The target was the archaeal large ribosomal subunit protein uL18.

Target sequence: MSRNKIYTVPFKRKIKGKTDYNKRLKYLKSGKVRIIIRSSKNSLLIQGVNFQEEGDKVLCSTKSSELKKMGWKYNLGNIPSAYLVGLYFGTKNKDKIKEAIIDLGLKSITKGDRLSAAIKGIADSGIKIPHSDSIFPKENKINGSIIVEYAKSLSSNKEEYEKQFSKYLKDNIKPENITEEFEKTKKTILDKK

Starting binder: HSEAERDRMIFMQILDFVTTQVPEHLADEYRRDVLRYARENPDMTLQEAKDMAYAFLHEYLER

Co-folded model of the target and the binder:
């Protein structure tokens, strides 16, 4: 059968791949710090890592939940929060990390505006990372003003407004205030060092 | 739909992202080099392919 008849050339792949892999692995170990961004449903984890032979050494780590301590009360899985956690990670660690490359996970690669917003937050903190500005979401997505505009557009449709924003309303939080709270949280982060 | 096809899709997503970290004038050459290497080494695991893409990135950042 074709699956059971896969001809493996272990010496070719093993020898060639191992040789080239080890040479290129040297570039990884001698290169820039890696900033790893892992996303889950309502969370981001950002870690600064040095690649080492015995295993990667974690230099620093920041989770989305730490934004609560900065006063953020809105969703931790949206684009504004992703930017803020990236900015917070970078501001906290720019003395340790002057430049880095971004490394995403294997099994949960997400090419959404959340990851791009986190990268922009890291870049805005002053850590030098190679990137194209074209990967970043528009400012109105990052600061949440697009959410404010959407909430206002539903002002004449109470049923849809309550359906869309039920989680915020349950907590007595107005979606119309998200941009104001974004800017306040951003200022709090930047004022910490 | 298959495991191999899923891994290829994930690798292409990784490669697309890593390419954004390459200087713009070198991005097409970088992508071609990585894809050529992957075709020449079809038995690489997803982790090996990712590590190779970052090894190429380091080379291109030093140009």
């Amino acid at each position: 059968m074709s699956r059971n008849k896969i001809y493996t050339v272990p010496f070719k792949r093993k020898i060639k791949g191992k040789t080239d892999y080890n040479k290129r692995l040297k570039y990884l170990k001698s290169g820039k710090v890696r900033i790893i961004i892992r996303s889950s449903k309502n969370s981001l984890l950002i870690q600064g890592v040095n690649f080492q032979e015995e295993g990667d050494k974690v230099l620093c780590s920041t989770k989305s939940s730490e934004l609560k301590k900065m006063g953020w009360k809105y969703n931790l899985g949206n684009i504004p929060s992703a930017y803020l956690v990236g900015l917070y990670f970078g501001t906290k660690n720019k003395d340790k990390i002057k430049e880095a490359i971004i490394d995403l996970g294997l099994k949960s690669i997400t090419k959404g505006d959340r990851l791009s917003a986190a990268i922009k937050g890291i870049a805005d903190s002053g850590i030098k990372i190679p990137h194209s500005d074209s990967i970043f979401p528009k400012e109105n997505k990052i600061n949440g003003s697009i959410i404010v505009e959407y909430a206002k557009s539903l002002s004449s449709n109470k049923e849809e407004y309550e359906k869309q924003f039920s989680k915020y309303l349950k907590d007595n939080i107005k979606p119309e205030n998200i941009t104001e709270e974004f800017e306040k949280t951003k200022k709090t982060i930047l004022d910490k060092k | 739909h298959s495991e191999a096809e899923r891994d290829r899709m994930i690798f292409m997503q990784i490669l697309d992202f890593v390419t954004t970290q390459v200087p713009e004038h070198l991005a097409d050459e970088y992508r071609r080099d990585v894809l050529r290497y992957a075709r020449e080494n079809p038995d690489m695991t997803l982790q090996e392919a990712k590590d190779m893409a970052y090894a190429f990135l380091h080379e291109y950042l030093e140009r």

All structures here were predicted, and the binding outcomes were computed from them rather than measured.

## Trial 1: Y37W/E59V

The binder's Y37, on helix 2, grazed target G17 and D20, while E59, on helix 3, rested against target Y27. Together, Y37W/E59V ranked lower than the start. The variant could not be placed reliably on the target, leaving the cause unclear.

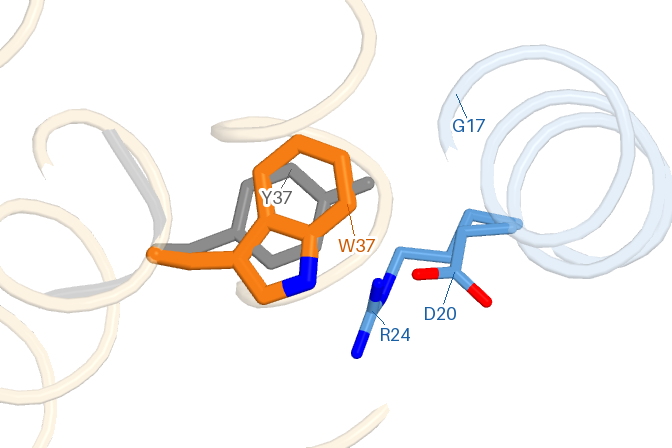
Y37W overlaid on the earlier pose near target G17, D20 and R24, with the old side chain gray, the new one orange and target residues blue. These views use one predicted model apiece and draw its polar contacts as dashes; only those that persist from model to model count as bonds in the text.

## Trial 2: L61K

L61K replaced a helix 3 leucine that lay against target P130. The substitution was predicted to be severely damaging. No dependable binding arrangement emerged, but a charged lysine is plausibly a poor partner for proline's nonpolar ring.

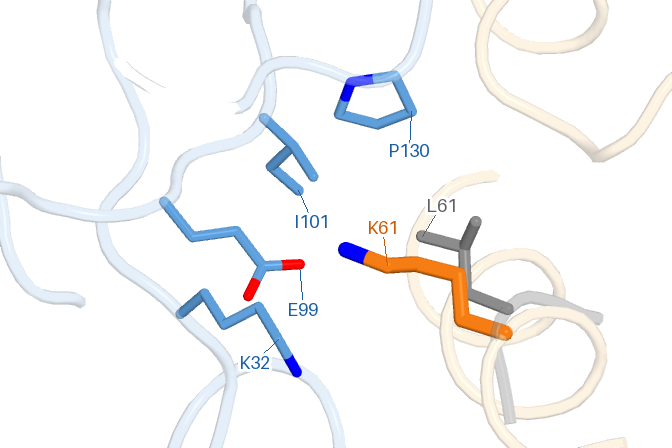
L61K beside target K32, E99, I101 and P130.

## Trial 3: I10M/K50H

On helix 1, I10 only brushed target L106. On helix 3, K50 touched the same leucine and formed a salt bridge with target D103. I10M/K50H ranked higher and became the running best.

In a shifted pose, M10 met target K107 and S108, while H50 hydrogen-bonded to D103 and lay against G105 and L106. The binder's F17 gained target I109, though helix 3 lost contacts with target R24 and Y27. A closer fit along the target loop may explain the gain, but neither substitution was tested alone.

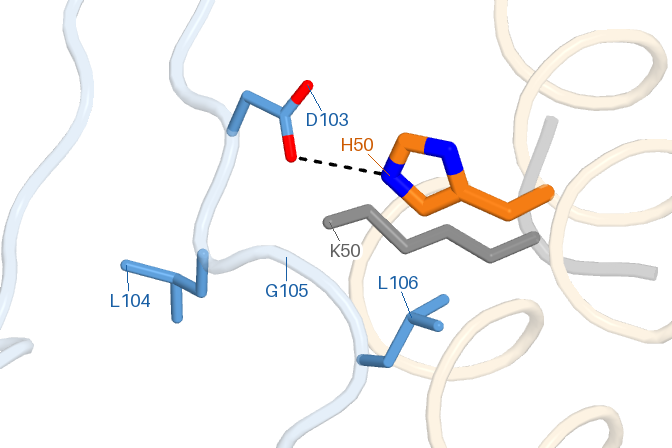
K50H with target D103, L104, G105 and L106.

## Trial 4: H50D/D51A

H50D/D51A replaced the histidine bonded to target D103, along with a neighbor that had no stable contact. The pair was predicted to impair binding. A51 reached target Y27, and D50 kept the loop contacts but put its negative charge beside D103. Repulsion is a likely cause, although the second substitution and a shift in pose may also have mattered.

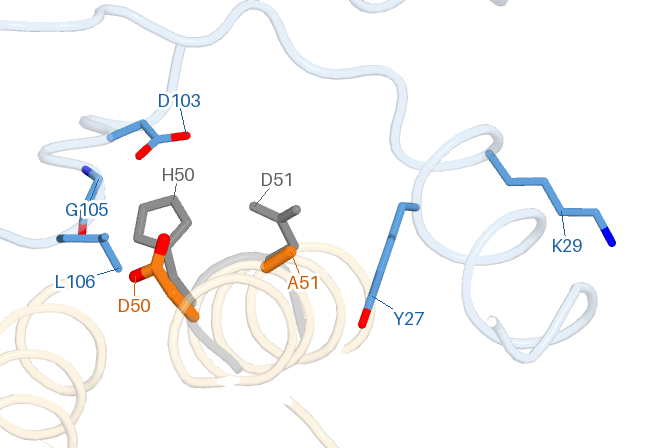
H50D/D51A with target Y27, D103, G105 and L106.

## Trial 5: N41H/Y54L

N41, in a binder loop, had no lasting partner. Y54, on helix 3, covered target I101, I102 and D103 and hydrogen-bonded to the I102 backbone. Predicted to be advantageous, N41H/Y54L was carried forward.

The binder repositioned, with H41 skimming target Y21 and L54 retaining only D103. The smaller leucine may have let the helix settle better, but the contacts alone do not explain the gain or show which substitution supplied it.

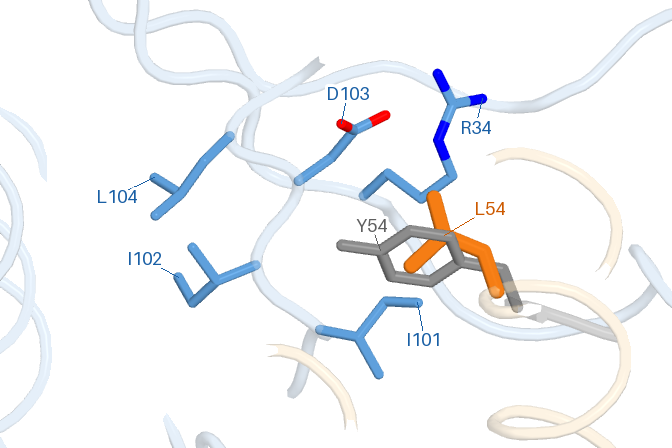
Y54L among target R34, I101, I102, D103 and L104.

## Trial 6: H41M

H41M exchanged the loop histidine that lightly touched target Y21. It ranked far below the running best. M41 found no steady partner, and as the pose moved, binder Y37 and M44 lost target Y21 and binder M52 lost target L25. Position 41 may therefore matter through how it positions nearby residues.

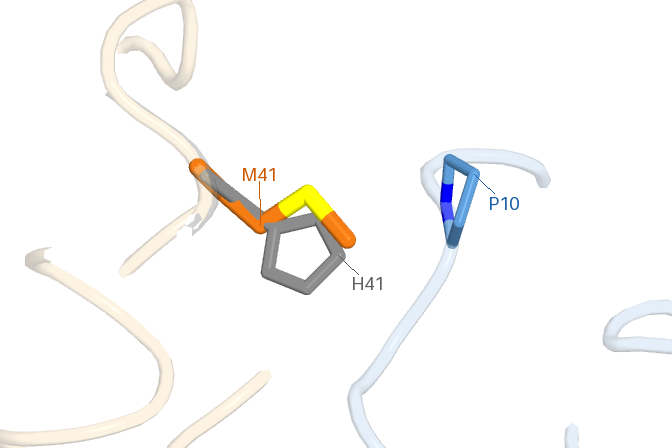
H41M near target P10, with the old binder overlaid on the new pose.

## Trial 7: D43I/M44S

In the same loop, D43 made no consistent contact and M44 leaned on target Y21. D43I/M44S was predicted to be damaging. I43 only grazed target I6 and F11, and S44 did the same with R3 and I6. The shifted binder again lost packing against target Y21 and L25, for which these glancing contacts were probably poor compensation.

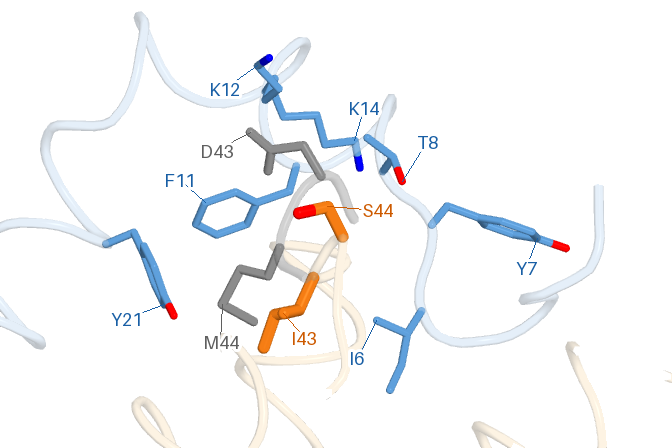
D43I/M44S with target residues including I6, F11 and Y21.

## Trial 8: H58I

By now, H58 on helix 3 hydrogen-bonded to the backbone of target S30 and touched K32 and I101. H58I was predicted to improve binding and joined the running best.

The isoleucine nestled against target L28 and I101. Both are hydrophobic, so a branched nonpolar side chain probably suited this patch well enough to outweigh losing the hydrogen bond and binder M52's contact with target L25.

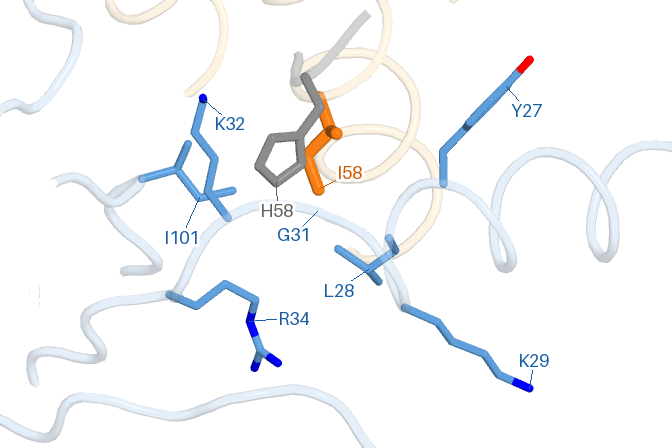
H58I amid target residues including L28, K32 and I101.

## Trial 9: A55D

A55D added a charge on helix 3, where alanine had just reached target L28. The ranking hardly changed, and the running best kept its alanine. In an altered pose, D55 touched target L25 and formed a salt bridge with K29, while binder E62 paired with target K32. Such surface pairs may have gained little because water already accommodates charges well.

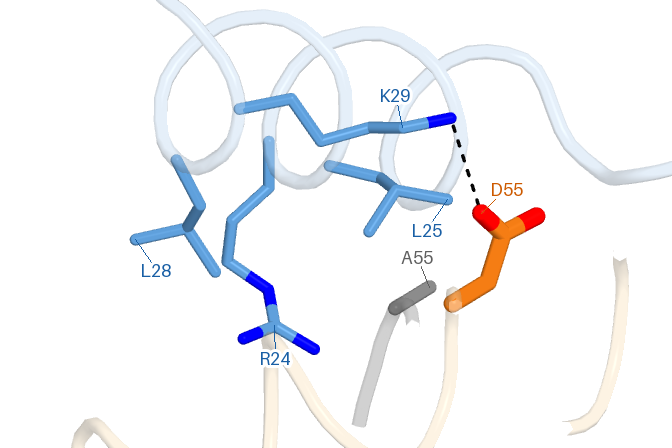
A55D with target R24, L25, L28 and K29.

## Trial 10: H41N/H50R

The binder's H41 no longer had a steady partner, while H50 still engaged target D103, G105 and L106. With H41N/H50R, the design ranked lower. R50 kept those partners and made a salt bridge with D103, but the pose shifted and binder M10 lost target S108. Compact histidine may fit here better than arginine or lysine, though the reversal at position 41 could also be responsible.

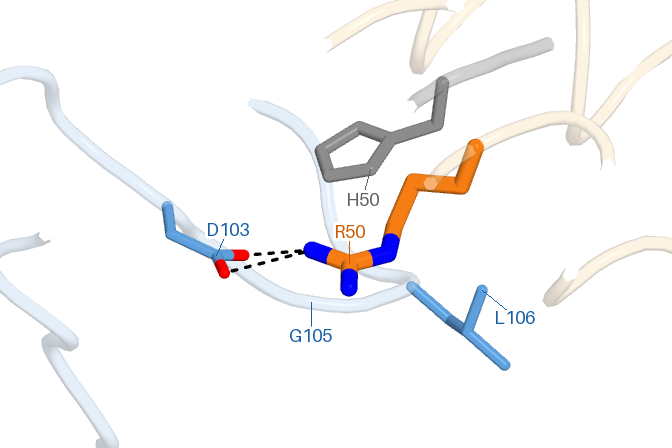
H50R beside target D103, G105 and L106.

## Trial 11: D7L

D7L replaced a helix 1 aspartate with no regular target contact. It was predicted to be tolerated, with no real gain, and was not kept. L7 met target N4, K5 and I6, and the shifted binder made further contacts nearby. Meanwhile, its M10 and Q13 let go of target S108, so the gains and losses may have canceled.

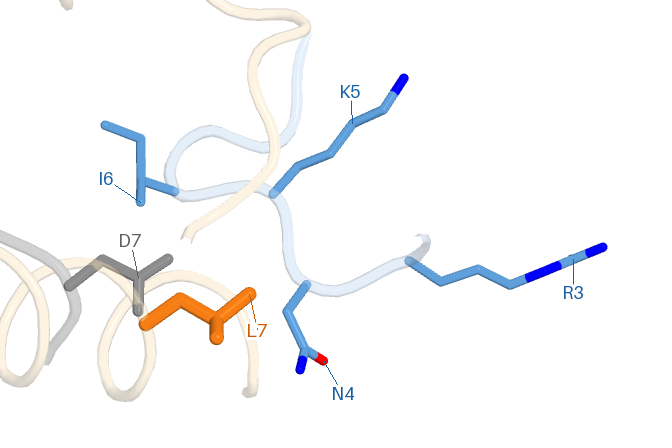
D7L alongside target R3, N4, K5 and I6.

## Trial 12: Q47E/F56K

On helix 3, Q47 lay against target L106 and F56 against target R24. Q47E/F56K was predicted to impair binding sharply, and no reliable pose was found. Lysine near R24 could have replaced aromatic packing with repulsion, and glutamate may have been unwelcome beside L106, but their effects could not be separated.

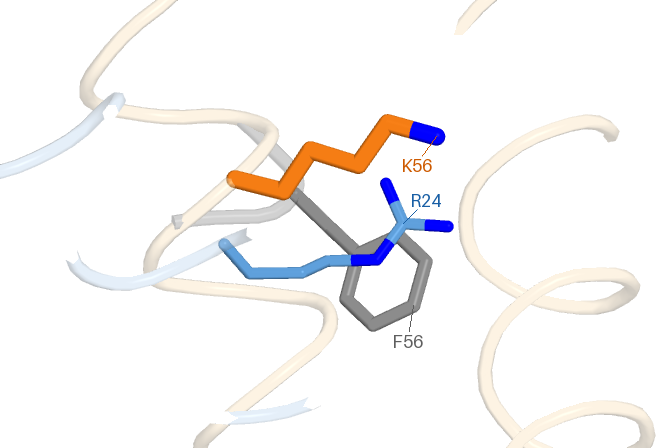
F56K overlaid on the earlier pose beside target R24.

## Trial 13: E62S

E62S shortened a residue near the end of helix 3 that lacked a stable partner. The variant ranked about level with the running best and was set aside. S62 also made no lasting contact, suggesting that this position contributed little.

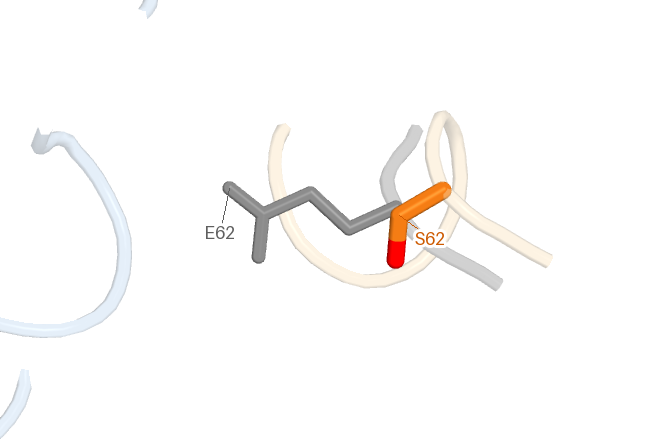
E62S, with no target residue close enough to draw.

## Trial 14: L61F

L61F put an aromatic ring in place of the binder leucine resting on target P130. The design ranked far lower. F61 still touched P130 and added target K32, so the contacts do not explain the drop. Since lysine also fared badly, the site may need leucine's size and shape as well as its nonpolar character.

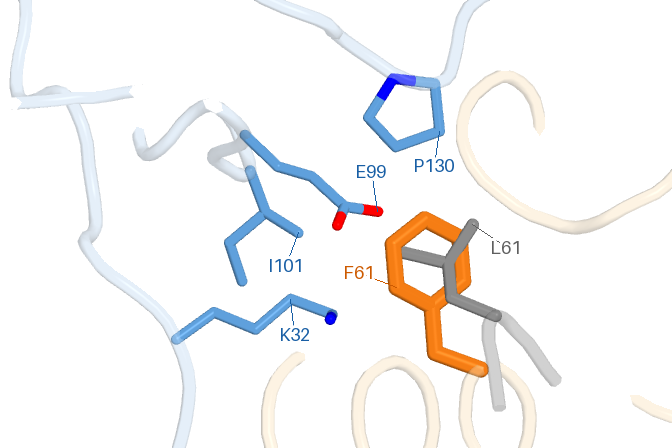
L61F beside target K32, E99, I101 and P130.

## Trial 15: A55S

A55S added a hydroxyl to the helix 3 alanine at the edge of target L28. Predicted binding was essentially unchanged, and alanine stayed. After a shift in pose, S55 touched target R24 and hydrogen-bonded to its backbone. As with aspartate, the new polar contact may have merely replaced interactions with water.

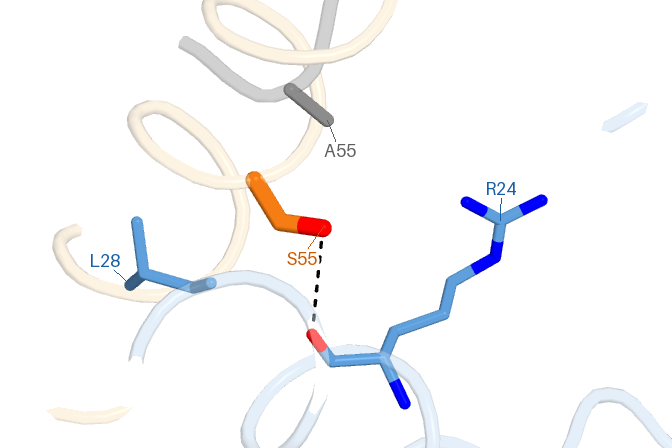
A55S with target R24 and L28.

## What the predictions favor

The best design overall came from trial 8 and carried I10M/N41H/K50H/Y54L/H58I. It ranked far higher than the start, with a confidently predicted interface.

Final binder: HSEAERDRMMFMQILDFVTTQVPEHLADEYRRDVLRYAREHPDMTLQEAHDMALAFLIEYLER

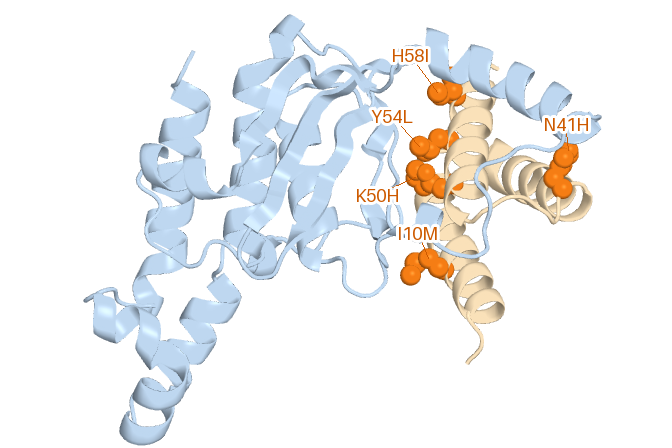
The final complex, with the target pale blue, the binder pale orange and side chains that differ from the start as orange spheres.

The modelled interface centers on the target's I101 to D103 strand and the loop after it. From binder helix 1, F17 sits among target I102, L104, I109 and I119, while Q13, T20 and Q21 hydrogen-bond to target S108, S132 and I102, respectively. These binder positions were never varied, so their preferences remain untested.

On helix 3, the predictions most clearly favor aliphatic side chains: isoleucine at 58 against target L28 and I101, and leucine at 61 against target P130. Paired substitutions also support histidine at 50 and leucine at 54 beside target D103, methionine at 10 by target S108, and keeping Q47 and F56. In the binder loop, the favored design has H41 and M44.

The predictions argue against lysine or phenylalanine at 61, methionine at 41 and, less certainly, like charges facing target D103 or R24. Extra contacts from binder positions 7 and 55 brought no predicted advantage, suggesting that this target rewards a good fit around its strand and loop more than a wider footprint.